# Side-chain swaps in a minibinder against a bacterial universal stress protein

The target is a bacterial universal stress protein.

Target sequence: MFRHLLVPTDGSELSLAAVERAVAFAKALNARITFFYAQPDFPLPVYGEGALIDPTTPEQFRKAAQEEANTILNSAKEKASEAGVEADTDTVVSDAPADAIIDAAERHGCDLIFIASHGRSGIARLLLGSVTNKVLSHTKLPVLVYR

Starting binder: QFYFNGGRIVVEIDSDDPDDLRYAVKFVELYYLFRKKGLQLDPNATFEELDELYEKYSDELEEAKKQ

Predicted starting complex, target first:
């Protein structure tokens, strides 16, 4: 039976609702969860806009991204703990979140992916976000999509 | 709502329907078993049809949960 879910989250409203549903689903399966967040990398400057590159800007971006990852993942783990679901967390820096999600599932030995239909971009309920579409196209694992 | 996309299962869960979680679990458990047996699970199965399948395969589902 399925025993280990990968649950990507980005802290969006839909993603937070998906965490609660993933926890309830994992409890019903007697499965554990790895919550995963792919942090954005520091954007490369565009010519003419690169005047904003200074040592504090990349450091400020990295610090803020790490603090956001901690907030998102600690909140998700707390929801799992409240329901009595075993969970751990993982995060990486990547500009390719779909690849990062698939890789995280392999690294943790997950057998199921539970993912929101879209992330922070706020797409109509019936459309899938670009990350979710790429995961569906490239993973060998079954994928649950929360809408 | 259940469907396949690119040979992968997609299960949509509506937060407003308490039955969606229960039947999503049953569907996924049956999917796990049917995939191992080389059988095709109907993604358009009704909740009643899922209950019938779940009872029909209850012994095998119980064994799969132990592994």
């Amino acid at each position: 039976m399925f025993r280990h879910l990968l649950v990507p989250t980005d802290g969006s409203e839909l993603s937070l609702a998906a965490v609660e549903r993933a926890v309830a689903f994992a409890k019903a399966l007697n499965a554990r969860i790895t919550f995963f967040y792919a942090q954005p990398d520091f954007p490369l400057p565009v010519y003419g806009e690169g005047a904003l590159i200074d040592p504090t800007t990349p450091e400020q971006f990295r610090k803020a991204a790490q603090e956001e990852a901690n907030t998102i993942l600690n909140s998700a783990k707390e929801k799992a703990s409240e329901a009595g679901v075993e969970a751990d967390t993982d995060t990486v820096v990547s500009d390719a979140p779909a690849d990062a999600i698939i890789d995280a599932a392999e690294r943790h030995g997950c057998d199921l992916i539970f993912i929101a239909s879209h992330g922070r971009s706020g797409i109509a309920r019936l459309l899938l976000g670009s990350v979710t579409n790429k995961v569906l196209s490239h993973t060998k694992l079954p994928v649950l999509v929360y809408r | 709502q259940f469907y396949f996309n690119g040979g992968r299962i997609v299960v949509e869960i509506d937060s407003d329907d308490p039955d969606d979680l229960r039947y999503a679990v049953k569907f996924v458990e049956l999917y796990y078993l049917f995939r191992k047996k080389g059988l095709q699970l109907d993604p358009n199965a009704t909740f009643e049809e899922l209950d019938e399948l779940y009872e029909k395969y209850s012994d095998e589902l119980e064994e799969a949960k132990k592994q």

All structures and binding changes here were computed from modelled interfaces, and none was measured.

## 1. Y3E, A24L, A64G

Binder Y3 grazed target R147, binder A24 grazed target F25, and A64 made a backbone hydrogen bond with target M1. The swaps were expected to reduce affinity, so the starting design remained the baseline. L24 packed against target F25, but the backbone bonds from binder positions 64 and 65 disappeared. Flexible glycine may have loosened the end of the second helix.

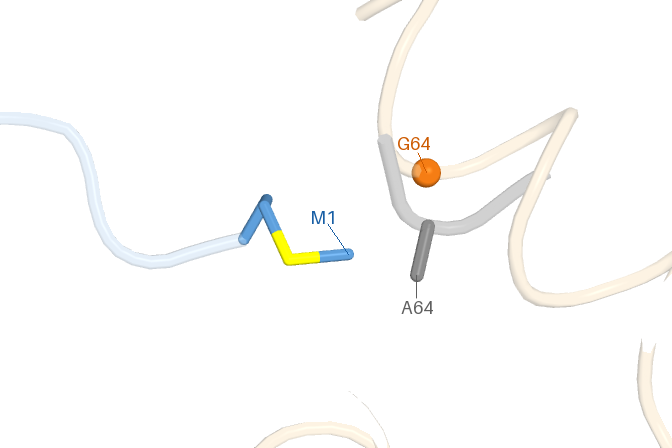
A64G beside target M1, with the old side chain gray, the new one orange and target residues blue. Throughout, dashed lines are the polar contacts of just the one model drawn; the text follows the consensus of the predictions, so the two can differ.

## 2. V10F, L21W, V28I

Binder V10, on the second strand, touched target V145. From the first helix, L21 contacted target A24 and F25, and V28 contacted target F2 and F25. The predicted loss was large. No reliable bound arrangement emerged, so crowding by the bigger side chains was only a guess.

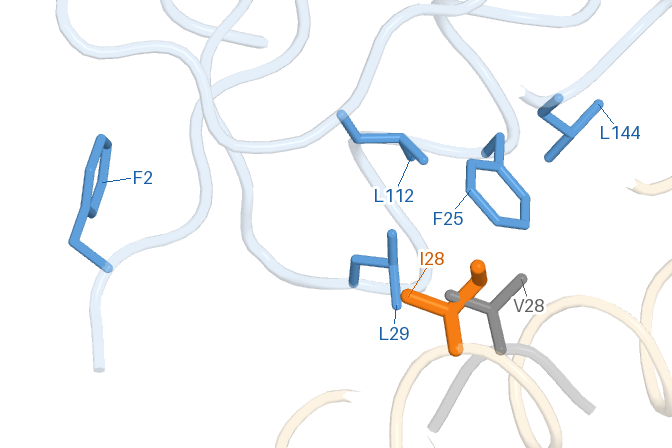
V28I among target F2, F25, L29 and L144.

## 3. N5D, D20S, Y32E

Binder N5 brushed target L136, D20 had no lasting partner, and Y32 lay against target M1 and F2, hydrogen-bonding to the M1 backbone. This candidate was a predicted loss. E32 kept only the M1 packing, and a charge probably suited that greasy patch poorly.

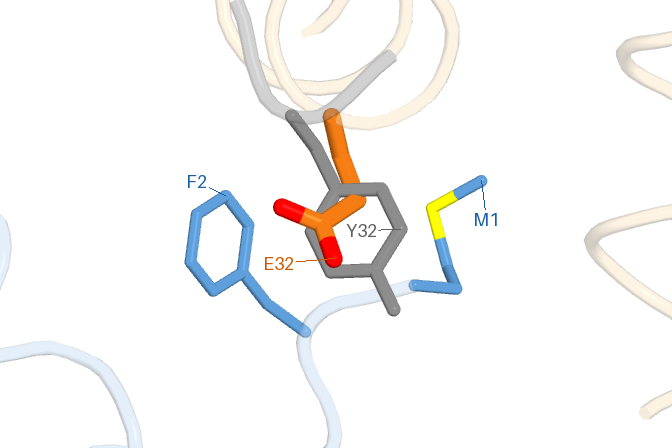
Y32E next to target M1 and F2.

## 4. S15Q, L21F, A64Y

Binder loop residue S15 touched target Y146 and bonded through its backbone to target R21. L21 sat on target A24 and F25, and A64 bonded to target M1. Predicted affinity was essentially unchanged, and the baseline stayed. F21 added target A28 and Q15 bonded to target Y146, but binder I13 left target F114, perhaps offsetting them.

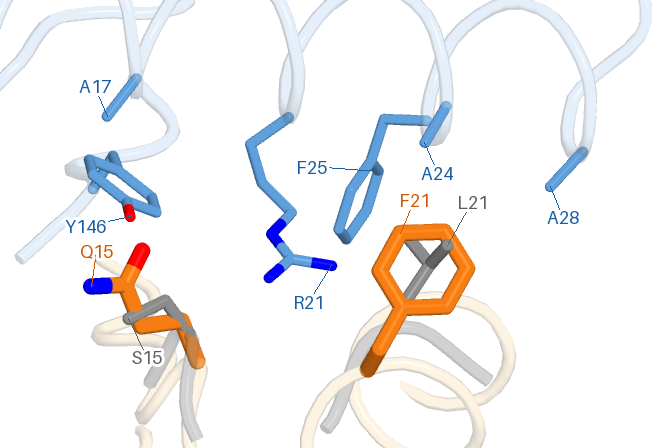
L21F and S15Q near target R21, A24, F25 and Y146.

## 5. E12I, L21F, L61I

Binder E12 formed a salt bridge with target R147, L21 rested on target A24 and F25, and L61 skimmed target M1. Together the swaps were expected to enhance affinity, and they became the baseline. I12 packed against target V145 and R147, while F21 added target R21. Broader nonpolar contact plausibly outweighed the salt bridge, although L21F had brought no net gain with its earlier partners.

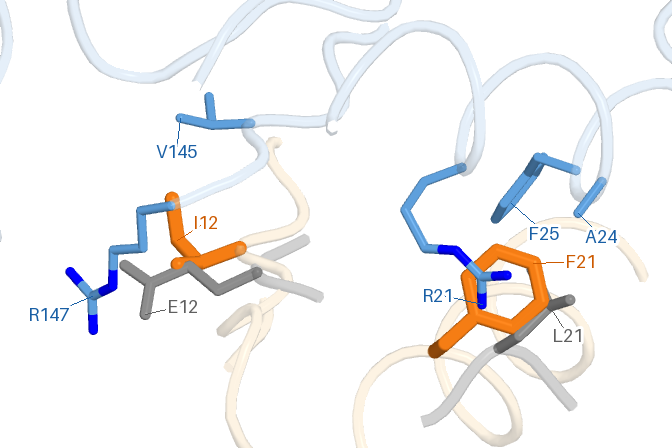
L21F and E12I with target R21, A24, F25, V145 and R147.

## 6. V11Q, R35N, Q67H

Binder V11 paired its backbone with target V143 and V145 and packed against target L144. R35 touched target F2, and Q67's backbone bonded to target R3. A predicted loss followed. H67 kept its bond, but N35 lost contact and Q11 no longer paired with the target strand, which suggested that position 11 needed valine's nonpolar, strand-favoring shape.

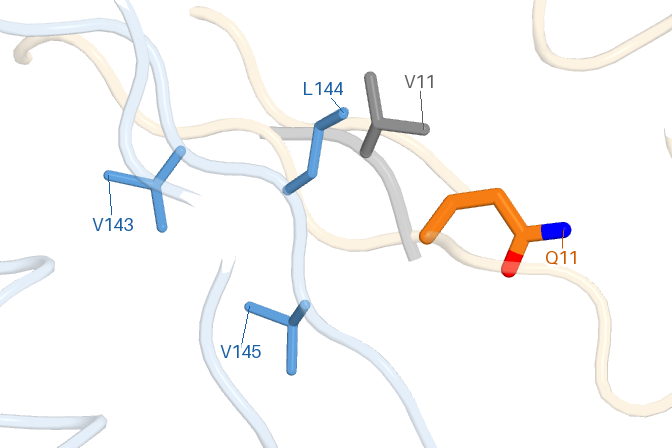
V11Q alongside target V143, L144 and V145.

## 7. S15E, A24F, Y32S

Binder S15 now touched target Y146 and bonded to the backbone of target R147. Binder A24 grazed target F25, and Y32 covered target M1 and F2. Affinity was expected to fall sharply. F24 gained packing and S32 kept it, though without tyrosine's hydrogen bond. E15 lost the R147 bonds, possibly releasing the end of the strand.

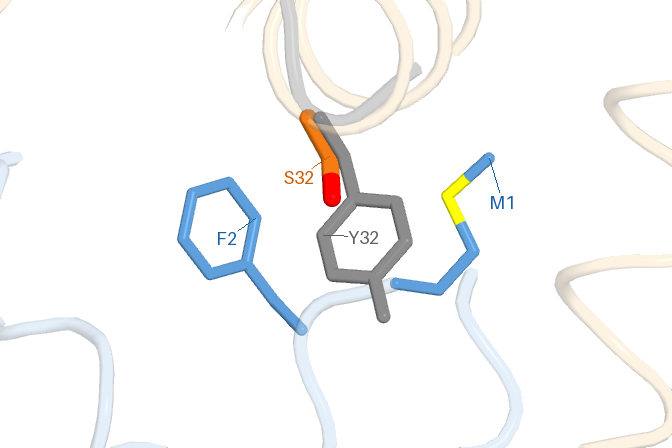
Y32S by target M1 and F2.

## 8. I12V, D14A, V28T

Binder I12 contacted target V145 and R147, D14 formed a salt bridge with R147, and V28 nestled against target F2, F25 and L29. The result was a predicted loss. V12 no longer reached V145, A14 gave up the salt bridge, and polar T28 lost target L29. Any of these could have contributed.

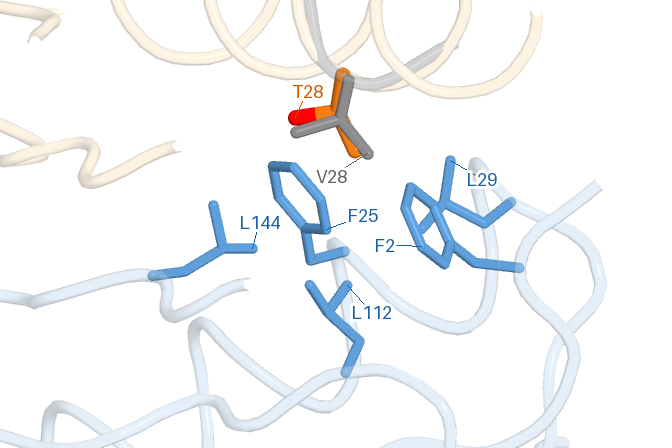
V28T surrounded by target F2, F25, L29 and L144.

## 9. D16T, E29R, Q67L

Binder D16 formed a salt bridge with target R125, E29 lay on target M1 and L29, and Q67's backbone bonded to target R3. The candidate was expected to reduce affinity. L67 kept its bond, and R29 traded target L29 for a bond to the backbone of target A28. Neutral T16 lost the salt bridge, a plausible cost.

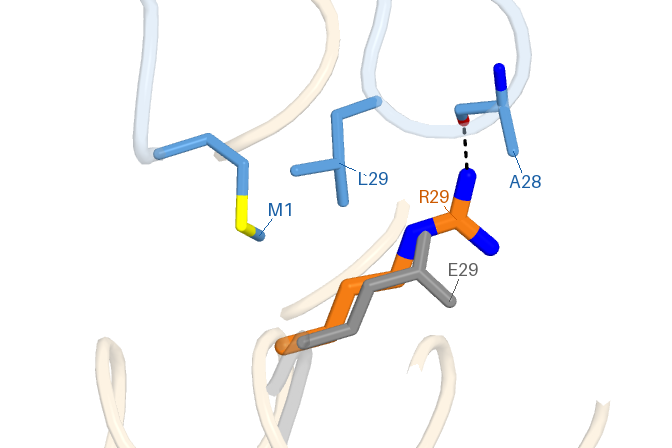
E29R near target M1, A28 and L29.

## 10. R8K, E29K, E55D

Binder R8 ran along target T139, K140 and L141, bonding to the T139 backbone. E29 touched target M1 and L29, and E55 had no stable target contact. This predicted gain became the new baseline. The lysines kept those contacts and added bonds to backbone, K8 at target L136 and K29 at target A28. Their amines may have suited the carbonyls near these helix ends.

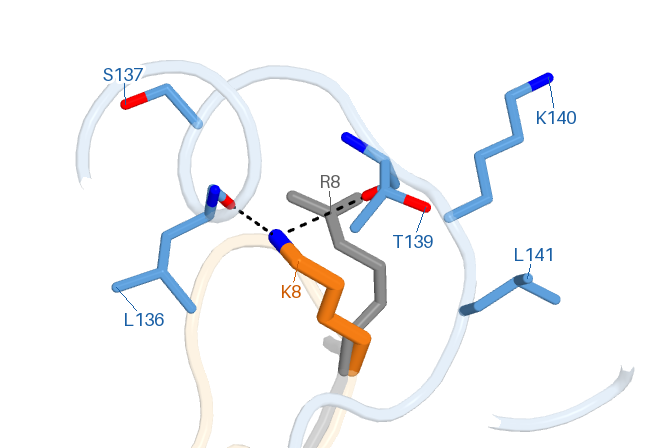
R8K beside target L136, T139, K140 and L141.

## 11. I9L, D16G, A64F

Binder I9 touched target P142 and paired with target V143, D16 held target R125, and A64's backbone bonded to target M1 and R3. The swaps gave a large predicted loss. L9 lost its pairing, G16 lost the salt bridge, and F64 merely packed against M1. A floppier, less charged loop may have unsettled the adjoining strand.

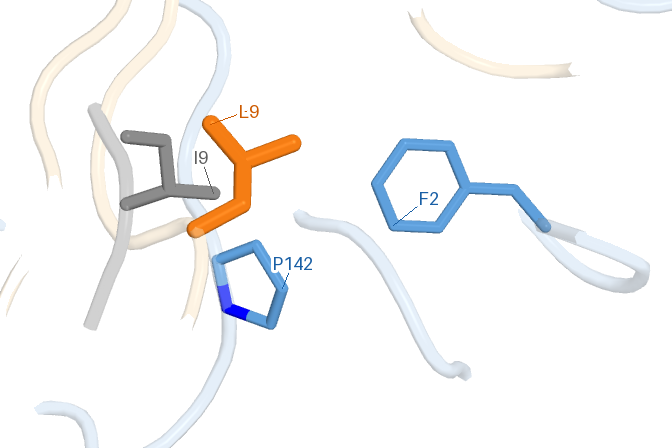
I9L near target F2 and P142.

## 12. V11A, I12F, F21L

Binder V11 and I12 lay along target V143 to R147, while F21 covered target R21, A24 and F25. Affinity was expected to drop steeply. A11 lost its strand pairing and target L144, F12 lost target R147, and L21 lost target R21. Removing both branched strand residues probably weakened the shared sheet.

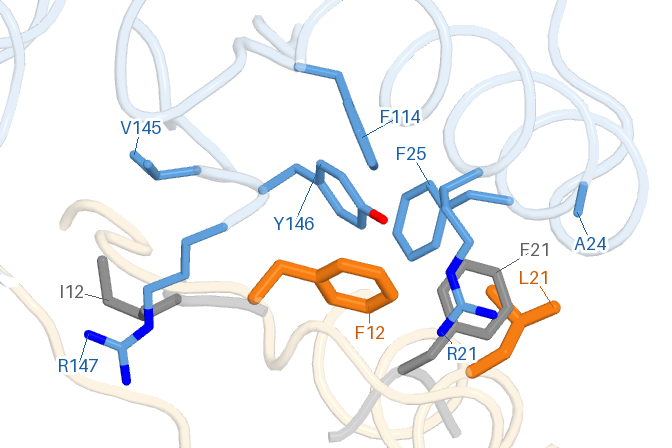
I12F and F21L with target R21, A24, F25, V145 and R147.

## 13. D16E, F21Y, K29E

Binder D16 paired with target R125, F21 sat on target R21, A24 and F25, and K29 bonded to the backbone of target A28. The outcome was a predicted loss. E16 kept the salt bridge and Y21 added hydrogen bonds, but E29 lost the A28 bond. That reversal, or the cost of burying tyrosine's hydroxyl, might have been responsible.

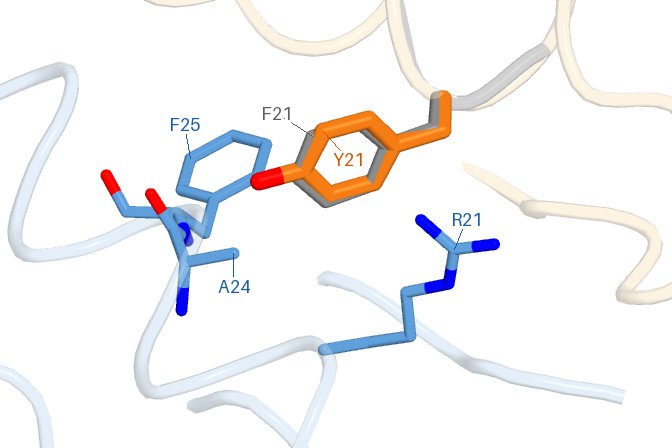
F21Y against target R21, A24 and F25.

## 14. I9V, R35E, A64V

Binder I9 contacted target P142 and V143, R35 leaned on target F2, and A64 bonded to target M1 and R3. These swaps were expected to reduce affinity. V9 kept its contacts, but E35 lost F2 and V64 lost R3. As with asparagine earlier, a shorter side chain at 35 apparently fell short of the ring.

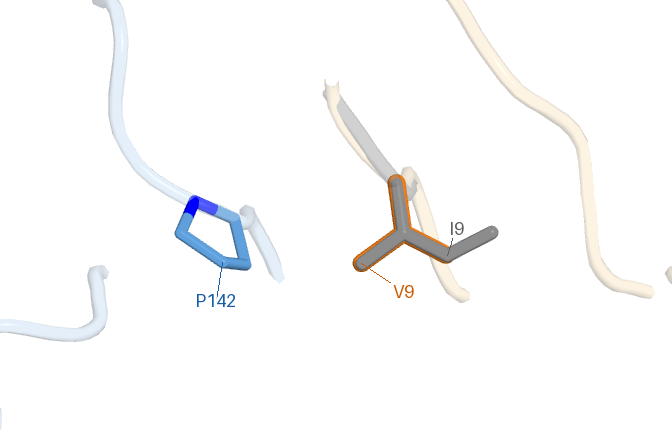
I9V next to target P142.

## 15. I9L, Y32A, A64F

Binder I9 again started against target P142 and V143, Y32 against target M1 and F2, and A64 bonded to target M1 and R3. The combination was expected to enhance affinity and became the baseline. L9 kept only its backbone pairing, A32 still touched M1 and F2, and F64 packed against M1 while retaining the R3 bond.

Candidate 11 had shared I9L and A64F, so the difference lay in keeping D16, adding Y32A, or both. Alanine may have made room for F64, which would fit the losses when Y32 was replaced without that ring nearby.

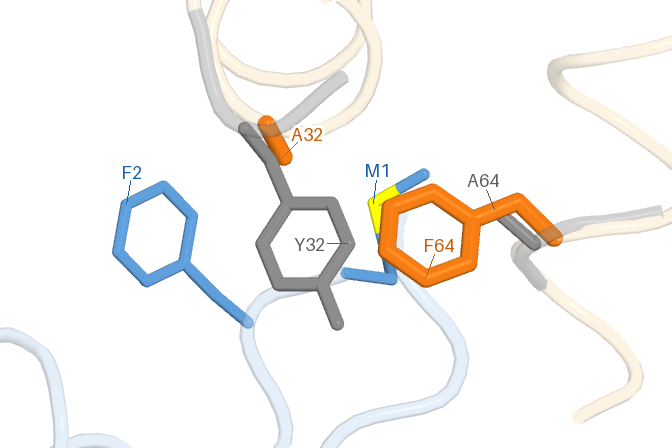
Y32A and A64F around target M1 and F2.

## 16. S15G, A24S, V25E

Binder S15 contacted target R125, Y146 and R147, binder A24 grazed target F25, and V25 packed against target F25 and A28. The candidate brought a predicted loss. G15 kept only the backbone pairing with R147, suggesting that serine's side chain mattered. E25 retained its contacts but put a charge on a nonpolar surface.

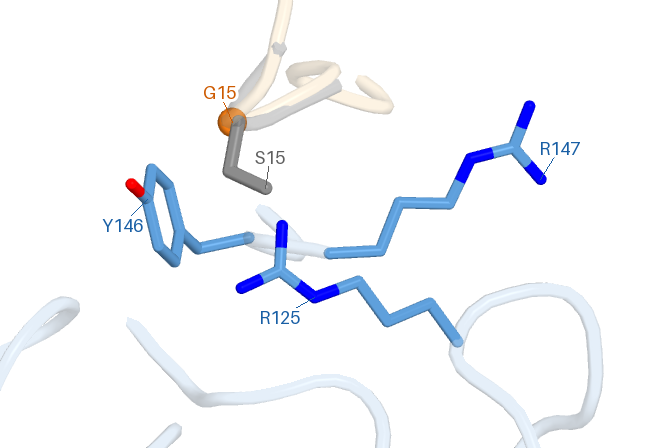
S15G near target R125, Y146 and R147.

## 17. L9I, I13L, F21I

Binder L9 paired with target V143, I13 paired with the same strand and touched target F114 and Y146, and F21 covered target R21, A24 and F25. The predicted loss was severe. I9 regained target P142 and L13 kept its partners, while I21 lost target A24 and binder D16 lost its salt bridge. Subtle shape changes may have shifted the binder, though the contacts hardly explained so large a drop.

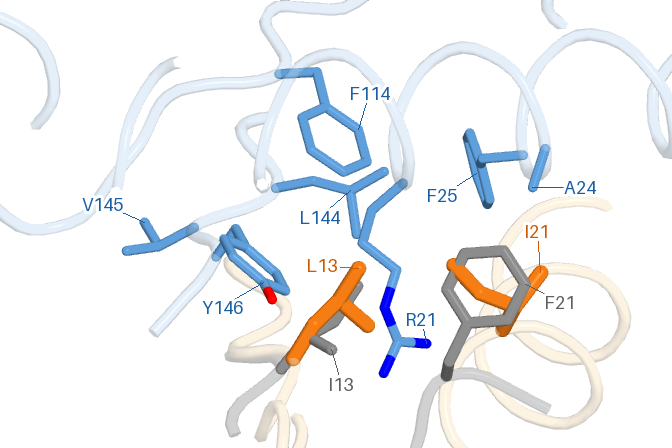
I13L and F21I among target A24, F25, F114 and Y146.

## 18. I12E, S15N, F64Y

Binder I12 rested on target V145 and R147, S15 bonded to target R125 and R147, and F64 lay against target M1. Affinity was expected to decline greatly. Y64 added a hydrogen bond to M1, but N15 lost R125, and E12 exchanged its packing for the R147 salt bridge. This fitted the earlier hint that position 12 favored nonpolar contact.

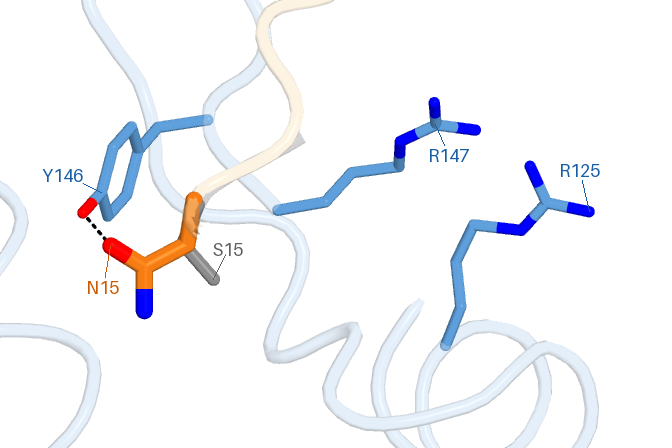
S15N with target R125, Y146 and R147.

## What the predictions favored

Candidate 15 was the best design, a large predicted gain over the start, with a confidently modelled interface. It carried R8K, I9L, E12I, L21F, E29K, Y32A, E55D, L61I and A64F.

Final binder: QFYFNGGKLVVIIDSDDPDDFRYAVKFVKLYALFRKKGLQLDPNATFEELDELYDKYSDEIEEFKKQ

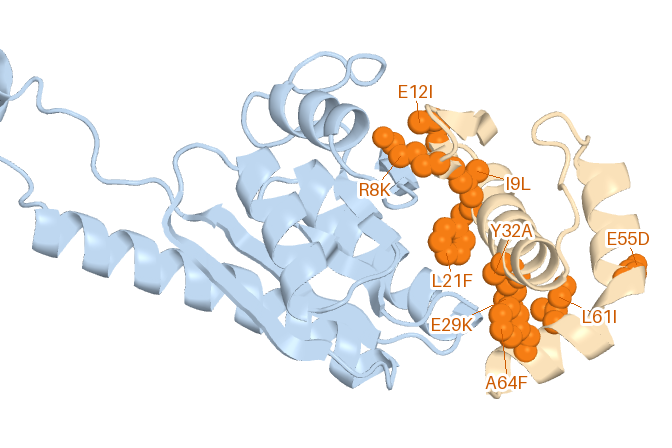
The final complex, with the target pale blue, the binder pale orange and side chains that differ from the start as orange spheres.

Because swaps came in groups, individual preferences remained inferences. The predictions favored a binder strand paired with target V143 to R147, carrying branched, nonpolar V11, I12 and I13. At its ends, they favored K8 bonding to the target backbone, a small hydroxyl at 15, and acids at 14 and 16 facing target R147 and R125.

On the helices, the preferred pattern was F21, V25 and V28 over the nonpolar patch around target F25, with K29 reaching the backbone of target A28. Around target M1 and F2, it was a long R35 and a small A32 paired with aromatic F64.

The predictions argued against replacing V11, adding polarity at 25 or 28, shortening R35, putting glycine at 15, 16 or 64, and enlarging 10, 21 and 28 together.